# Designing a minibinder against a glyoxalase-like protein

A phenylalanine on one of the target's helices, next to a tyrosine, is the landmark of this site. The target is a glyoxalase-like domain-containing protein from Halieaceae, and the design is a helical minibinder of 93 residues.

Target sequence: MRIRQVALAASDLEETDEIFRRLFGCDESYADPEIIYFGLDNRLYTLGDCFLEVVSPVKPNTAAGRFLDRRGGDGGYMVIVQVEDLTQEQARLADTSIRTVFADDRGNAKAIHLHPKDVPGAIPSIDEMTPPESWLWAGEGWEQRAGRHVGRILAAEIRSLNPHETGLRWAEAYGLELLSSGDDWRIEMGGTEIRFTYDAECLEPALMAIDFEAIDLPAVCAAADELGLERDDCVVTVCGVDFNFT

Starting binder: GEEELRRIVREMLGMNADEIREALERYSDDELLELMTAGIRMAMEALRRYRASGGDDEAIQRELERLRVFLRVVREQLPDDLKDYFDMMFSFD

Co-folded model of the target and the binder:
């Protein structure tokens, strides 16, 4: 089990796409051709064998647009964890109070979404791919679209007023042990992790940071500065979250 | 099961919005969630068929339009926390 994809929500998709393509060194991004029926548009960025996604409402004054406005603008949206056996995870979850709100089974790609009130901070997704190296959501040829500056996603960070309580919910969702790390908490999954940290400004738990492996850290920093993004050393603030490059 | 949920959705695709609202009154919140998710899966499958047809199959287009009406009405009946989830993932306005 590991983080395979993280999604952000943004109101301005074209502006965000330009920023992310330059920041990650992607010549192109992938767009799901069918998502517009559901009132959304998206862009997907290949980072090694991991993916960053940004979703955006297609119009002002849609239900999706109004929801994004109520949450306070751009920010963390989903954490997508790949597992070996989704049926086994569903059997485990049936003995918990955590609700499944959506399920899709396309044979070689299966996904469930957990209720964000039960597992707060982002929409948790649990996905199975056959073969395990594939990723249907990124479309064919995703390997050829890999960014030149960034190699993979290493972590996601959920911030809240009570990181221990939030961490217990996420640990239960994935059937993992909640580990302490100083004053912080984490769950470890296959060389990736989800961290849970305190933030007095996060009145509701929220996905507020993503850690990336940098292939070319100078290129990331130069792109961030050229784009005028807020940067403090190896941390770039963009799309409502902190991008930590290591 | 899934086939029973799809049968229920298909019956409602022949209804207008007011008829769908009345038909949905008999279902619990959990059952409404199951119907919502089955309807979304049916829409995803129809979209794949529509694209495979070159985007020119009028029968699939009508199916998608009827599914949109159905999903919009089911959303109206959902509890607020489920509406928030579906509003972020799907919009049928």
């Amino acid at each position: 089990m590991r983080i395979r994809q993280v999604a952000l929500a943004a109101s301005d998709l074209e502006e965000t796409d330009e920023i992310f393509r330059r920041l990650f060194g992607c010549d192109e991004s992938y767009a799901d051709p069918e998502i517009i029926y559901f009132g959304l548009d998206n862009r997907l960025y290949t980072l090694g064998d991991c993916f960053l996604e940004v979703v955006s409402p297609v119009k002002p004054n849609t239900a999706a647009g109004r929801f994004l406005d109520r949450r306070g603008g751009d920010g963390g949206y989903m954490v997508i964890v790949q597992v070996e056996d989704l049926t086994q995870e569903q059997a485990r979850l049936a003995d918990t109070s955590i609700r499944t709100v959506f399920a899709d089974d396309r044979g070689n790609a299966k996904a469930i979404h957990l209720h964000p009130k039960d597992v707060p901070g982002a929409i948790p997704s649990i996905d199975e791919m056959t073969p395990p190296e594939s990723w249907l959501w990124a479309g064919e040829g995703w390997e050829q679209r890999a960014g030149r500056h960034v190699g993979r996603i290493l972590a996601a960070e959920i911030r809240s007023l009570n990181p221990h309580e939030t961490g217990l919910r996420w640990a239960e969702a994935y059937g993992l042990e909640l580990l302490s790390s100083g004053d912080d908490w984490r769950i470890e999954m296959g060389g990736t992790e989800i961290r849970f940290t305190y933030d007095a400004e996060c009145l509701e738990p929220a996905l507020m940071a993503i850690d990336f492996e940098a292939i070319d850290l100078p290129a990331v920093c130069a792109a961030a500065d050229e784009l005028g993004l807020e940067r403090d050393d190896c941390v770039v603030t963009v799309c409502g979250v902190d991008f930590n490059f290591t | 099961g899934e086939e029973e949920l799809r049968r229920i959705v298909r019956e409602m695709l022949g209804m207008n919005a007011d008829e769908i609202r009345e038909a949905l009154e008999r279902y619990s919140d959990d059952e409404l969630l199951e119907l919502m998710t089955a309807g979304i899966r049916m829409a995803m499958e129809a979209l794949r068929r529509y694209r495979a047809s070159g985007g020119d199959d009028e029968a699939i287009q009508r199916e998608l339009e009827r599914l949109r009406v159905f999903l919009r009405v089911v959303r109206e009946q959902l509890p607020d926390d489920l509406k928030d989830y579906f509003d972020m993932m799907f919009s049928f306005d």

All structures and binding effects here are computed, and none has been tested by experiment. Each candidate adds a mutation to the incumbent, the best design so far, and is compared with it.

## Helices 3 and 5 of the binder

What is the predicted effect on binding of mutating methionine 89 to valine? Improvement. In helix 5, the methionine packs against the target's Tyr77, Met78, His113 and Ile123. Valine leaves Met78 and only grazes the others, along with Phe38 and Leu40. Lighter contact does not obviously explain a gain, though a compact side chain may fit more easily. This candidate becomes the incumbent.

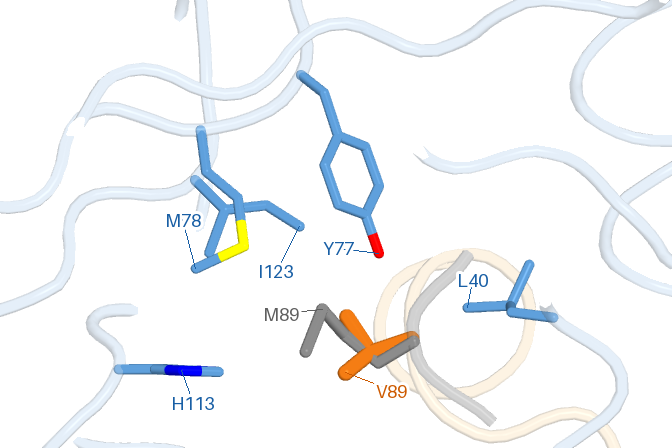
Methionine 89 to valine, with the old side chain gray, the new one orange, and target Leu40, Tyr77, Met78, His113 and Ile123 blue. These views use one predicted model apiece and draw its polar contacts as dashes; some don't hold up in repeat predictions, and the text doesn't count them.

Where does arginine 51 to tyrosine stand in predicted binding? Level with the incumbent, which stays. This helix 3 arginine lies against the target's Pro33 and forms a salt bridge with Glu34, while tyrosine simply rests on both. Elsewhere, binder Asp84 gains a salt bridge with target Lys117, and binder Asp81 loses its hydrogen bond to target His115.

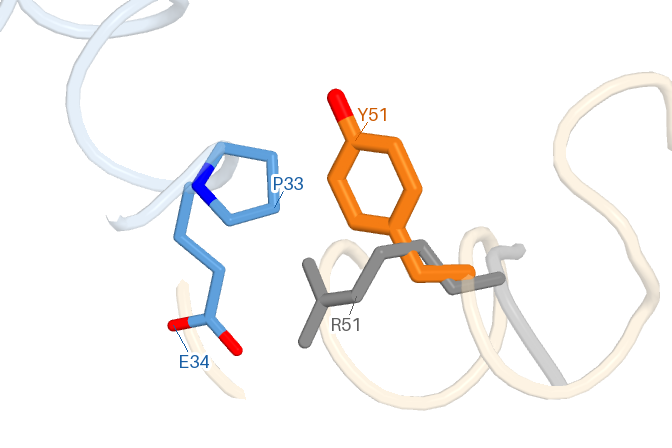
Arginine 51 to tyrosine, beside target Pro33 and Glu34.

Consider phenylalanine 86 to isoleucine. Is it expected to raise, lower or preserve binding? Lower it. The helix 5 ring only brushes target Val101, and isoleucine makes no lasting contact. Binder Asp81 also leaves target His115, and binder Arg41 loses its hydrogen bond to the target's Ala103 backbone. The ring may therefore help position other binder residues.

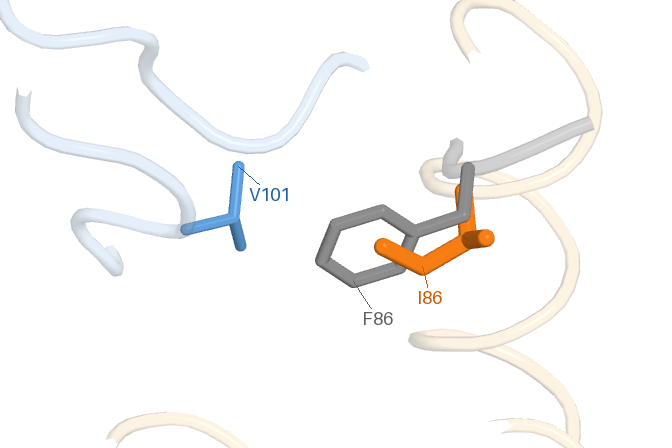
Phenylalanine 86 to isoleucine, near target Val101.

Does aspartate 87 to valine outperform the incumbent in the model? No, it underperforms. The aspartate sits against target Ala63 and makes a backbone-to-backbone hydrogen bond with Ala64. Valine touches both but loses that bond. New contacts form nearby, while binder Ile40 leaves target Phe38. A side chain that branches close to the backbone may distort this part of helix 5.

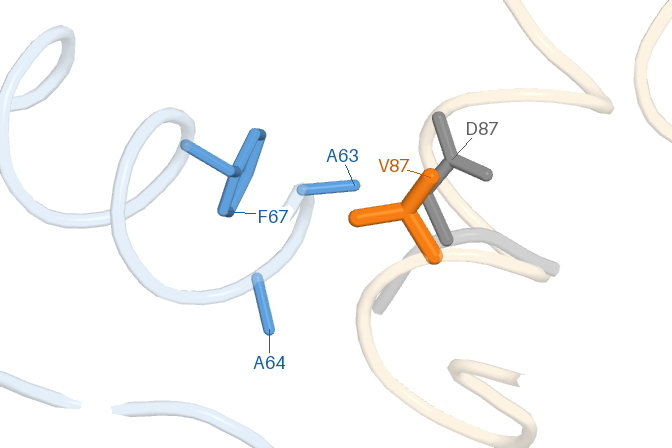
Aspartate 87 to valine, with target Ala63, Ala64 and Phe67.

## Around the target's aromatic residues

Is methionine 44 to phenylalanine likely to gain or lose affinity? Probably neither, so it is not kept. From helix 3, methionine reaches both Phe38 and Phe102 of the target. The ring keeps Phe38 but exchanges Phe102 for Glu34. Binder Arg41 picks up target Asp104, and binder Asp87 loses its backbone bond. These trades seem to cancel.

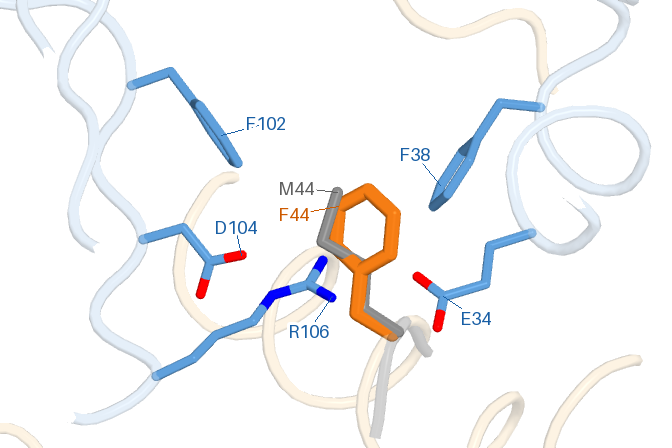
Methionine 44 to phenylalanine, among target Glu34, Phe38, Phe102, Asp104 and Arg106.

Could I use phenylalanine 86 to tyrosine without losing binding? Yes, binding is predicted to hold steady, and the incumbent stays. The added hydroxyl turns a light touch on target Val101 into a hydrogen bond with its backbone. Binder Arg41 shifts from target Ala103 to Asp104 and Asp105. Taken with isoleucine, this suggests that the aromatic ring matters more than the extra bond.

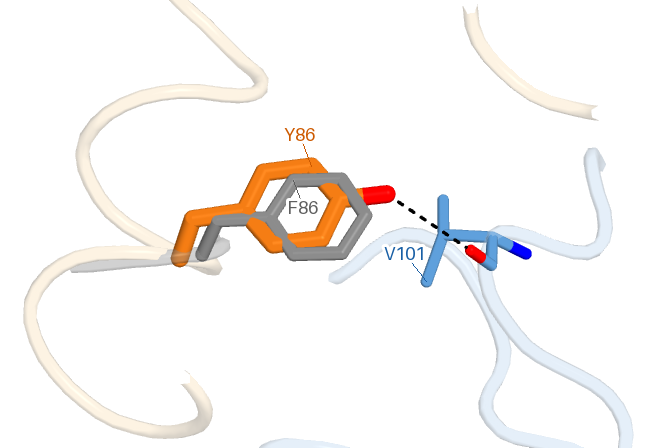
Phenylalanine 86 to tyrosine, beside target Val101.

What is the modeled change in binding for arginine 51 to histidine? Essentially none, and the mutation is set aside. The shorter histidine gives up both the packing on target Pro33 and the salt bridge with Glu34. Since tyrosine is also tolerated, this position probably contributes little.

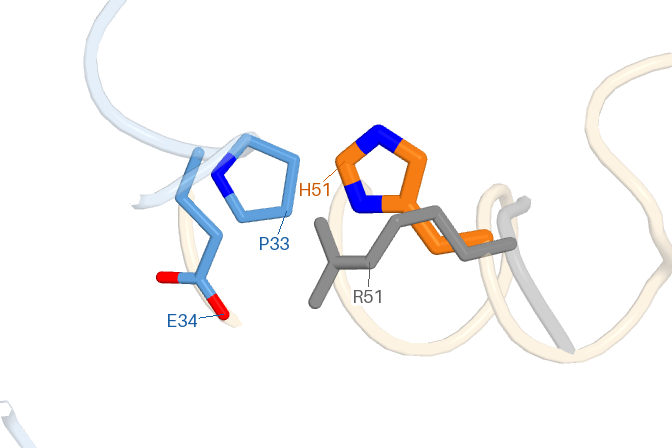
Arginine 51 to histidine, near target Pro33 and Glu34.

Where do the predictions place arginine 41 to glycine? Behind the incumbent. The arginine reaches from helix 3 to hydrogen-bond with the target's Ala103 backbone, which glycine cannot do. Binder Thr37 also comes off target Phe102, and binder Asp87 loses its backbone bond. Glycine's flexibility may loosen the helix as well.

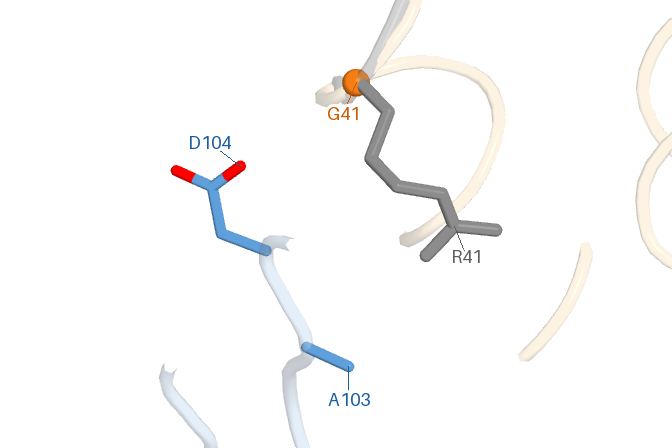
Arginine 41 to glycine, opposite target Ala103 and Asp104.

Take arginine 68 to glutamine. Should binding rise, fall or hold? It is predicted to fall sharply. In helix 4, the arginine lies against target Tyr37, with hydrogen bonds to both its backbone and its side chain. Glutamine keeps only the packing. Binder Arg51, Asp81 and Asp87 lose polar contacts too, suggesting that the long arginine steadies the whole interface.

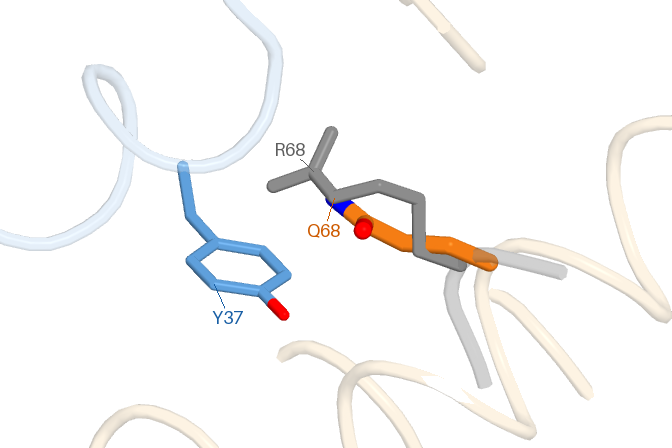
Arginine 68 to glutamine, against target Tyr37.

Is valine 89 to alanine predicted to beat the incumbent? No, it does worse. Alanine still skims the target's Leu40 and Tyr77 but no longer reaches Phe38, His113 or Ile123, and binder Asp87 loses its backbone bond. This space appears to prefer an intermediate size, with methionine too long and alanine too small.

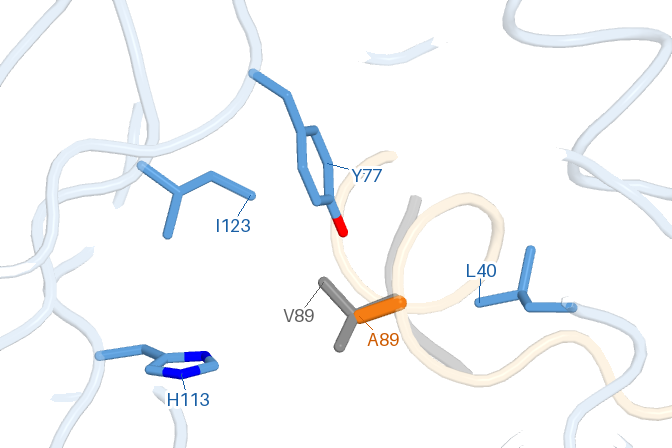
Valine 89 to alanine, with target Leu40, Tyr77, His113 and Ile123.

## Helix 3 and the binder's tail

Would threonine 37 to asparagine be expected to gain or lose affinity? Gain it. Threonine in helix 3 only packs against target Phe102. Asparagine keeps that contact and adds hydrogen bonds to the backbone of Val101 and Ala103. Its amide can both donate and accept, which probably suits the exposed edge of this strand. The candidate becomes the incumbent, carrying Val89 with it.

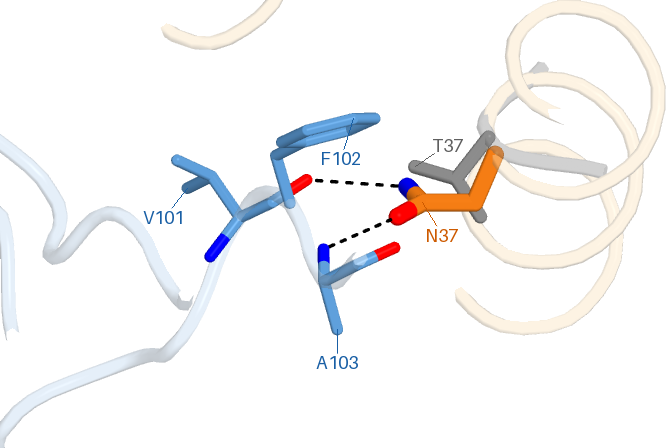
Threonine 37 to asparagine, along target Val101, Phe102 and Ala103.

Can I swap leucine 47 to tryptophan and keep binding? Yes, predicted binding is about the same, so the incumbent remains. Like the helix 3 leucine, tryptophan packs against the target's Glu34 and Tyr37. It adds contact with Ile36 and a hydrogen bond to the Pro33 backbone, while binder Arg48 leaves target Arg106. The contacts do not explain why these additions bring no gain.

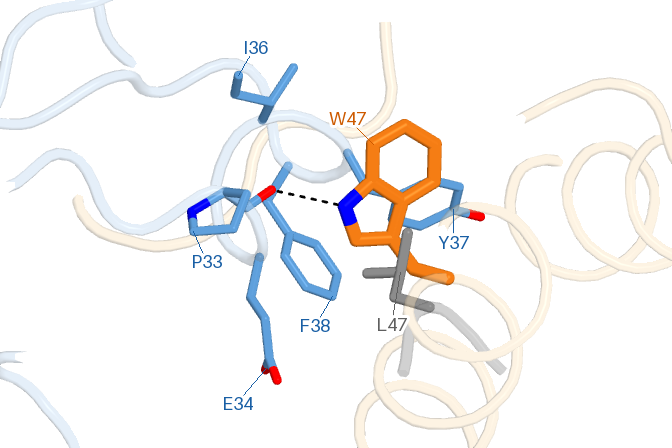
Leucine 47 to tryptophan, by target Pro33, Glu34, Ile36, Tyr37 and Phe38.

How much does phenylalanine 92 to threonine change computed binding? Hardly at all, and it is not adopted. The ring in the binder's tail rests on target Phe38, whereas threonine has no stable partner. Binder Met44 gains target Asp104, and binder Met88 moves from target Ile123 to Tyr77. Other binder residues still cover Phe38, which may make this ring dispensable.

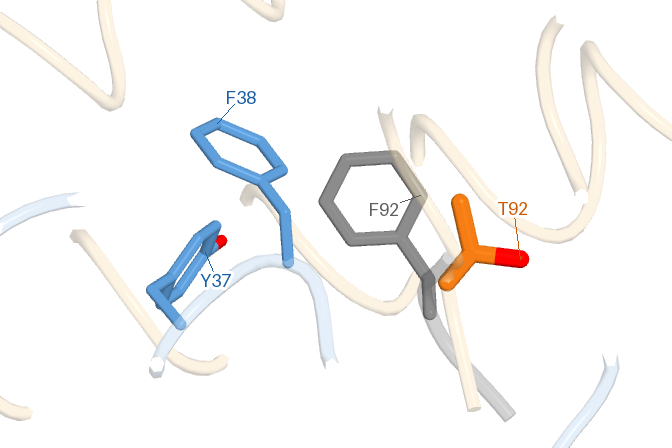
Phenylalanine 92 to threonine, near target Tyr37 and Phe38.

How does serine 91 to alanine compare in predicted binding? It is level, leaving the incumbent in place. This tail residue hydrogen-bonds to target Phe38 from backbone to backbone, so alanine keeps the bond and the hydroxyl seems unnecessary. Binder Met88 also gains contact with target Tyr77.

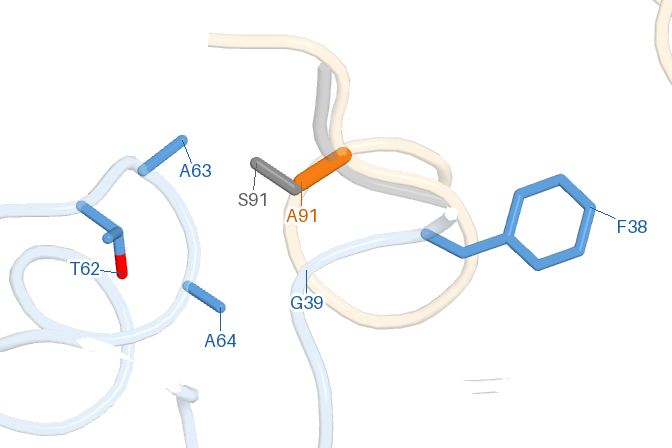
Serine 91 to alanine, with target Phe38, Gly39, Thr62, Ala63 and Ala64.

Consider arginine 41 to histidine. Does the model have it raising, lowering or preserving binding? Preserving it, so arginine stays. Histidine keeps the hydrogen bond to the target's Ala103 backbone and leans on Phe102 in place of Asp104, while binder Arg48 leaves target Arg106. Alongside glycine, this suggests that the position needs a side chain that can donate a hydrogen bond, but not necessarily a charged one.

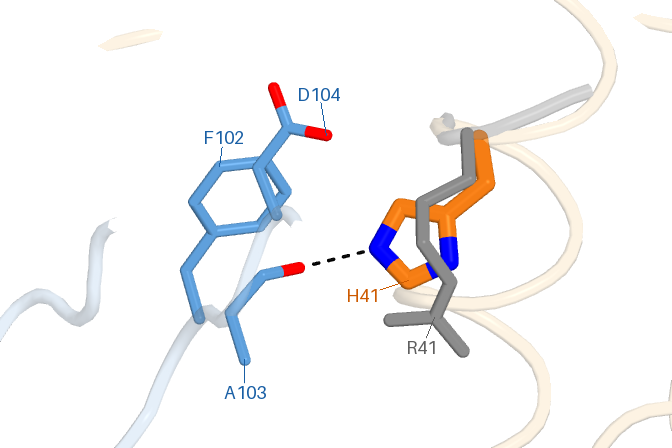
Arginine 41 to histidine, with target Phe102, Ala103 and Asp104.

Is phenylalanine 92 to glutamine expected to outperform the incumbent? No, they perform alike, and it is not carried forward. Glutamine replaces the packing on target Phe38 with glancing contact at Tyr37 and Phe38. Binder Met44 and Met88 shift as they do with threonine, again pointing to a tolerant position.

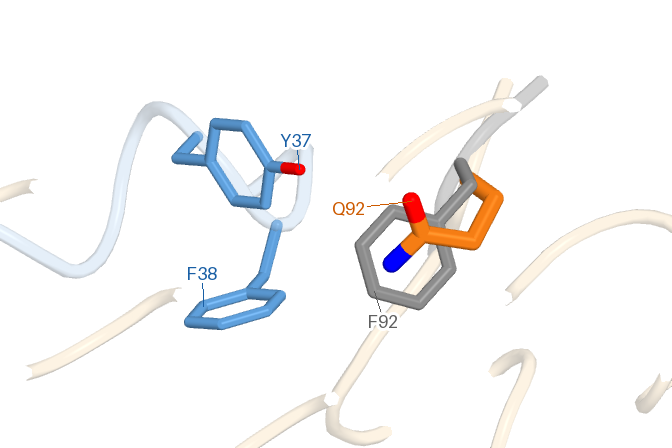
Phenylalanine 92 to glutamine, beside target Tyr37 and Phe38.

## The whole interface

Which design comes out best? The one combining methionine 89 to valine with threonine 37 to asparagine. It is predicted to bind far better than the starting design, and its interface is modeled with confidence.

Final binder: GEEELRRIVREMLGMNADEIREALERYSDDELLELMNAGIRMAMEALRRYRASGGDDEAIQRELERLRVFLRVVREQLPDDLKDYFDMVFSFD

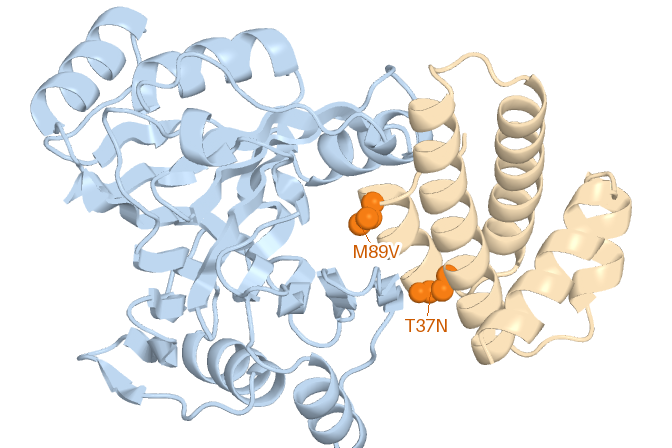
The final complex, with the target pale blue, the binder pale orange and the side chains that differ from the start as orange spheres.

What does this target want from a binder? In the models, binder Ile40, Met44 and Phe90 cover the target's Phe38 and Phe102, while binder Tyr85 and Met88 pack against the surface around target Ile123. Of these, only position 44 is varied, and it accepts either large hydrophobic residue tried.

The predictions favor polar side chains that reach the target's backbone: arginine at binder position 68 for Tyr37, asparagine at 37 for Val101 and Ala103, and arginine or histidine at 41 for Ala103. They also favor a medium-sized hydrophobic residue at binder position 89, an aromatic ring at 86 and aspartate at 87. Positions 47, 51, 91 and 92 tolerate the replacements tried, with no expected gain.

What should be avoided? The predictions count most heavily against glutamine at binder position 68, and also against glycine at 41, isoleucine at 86, valine at 87 and alanine at 89.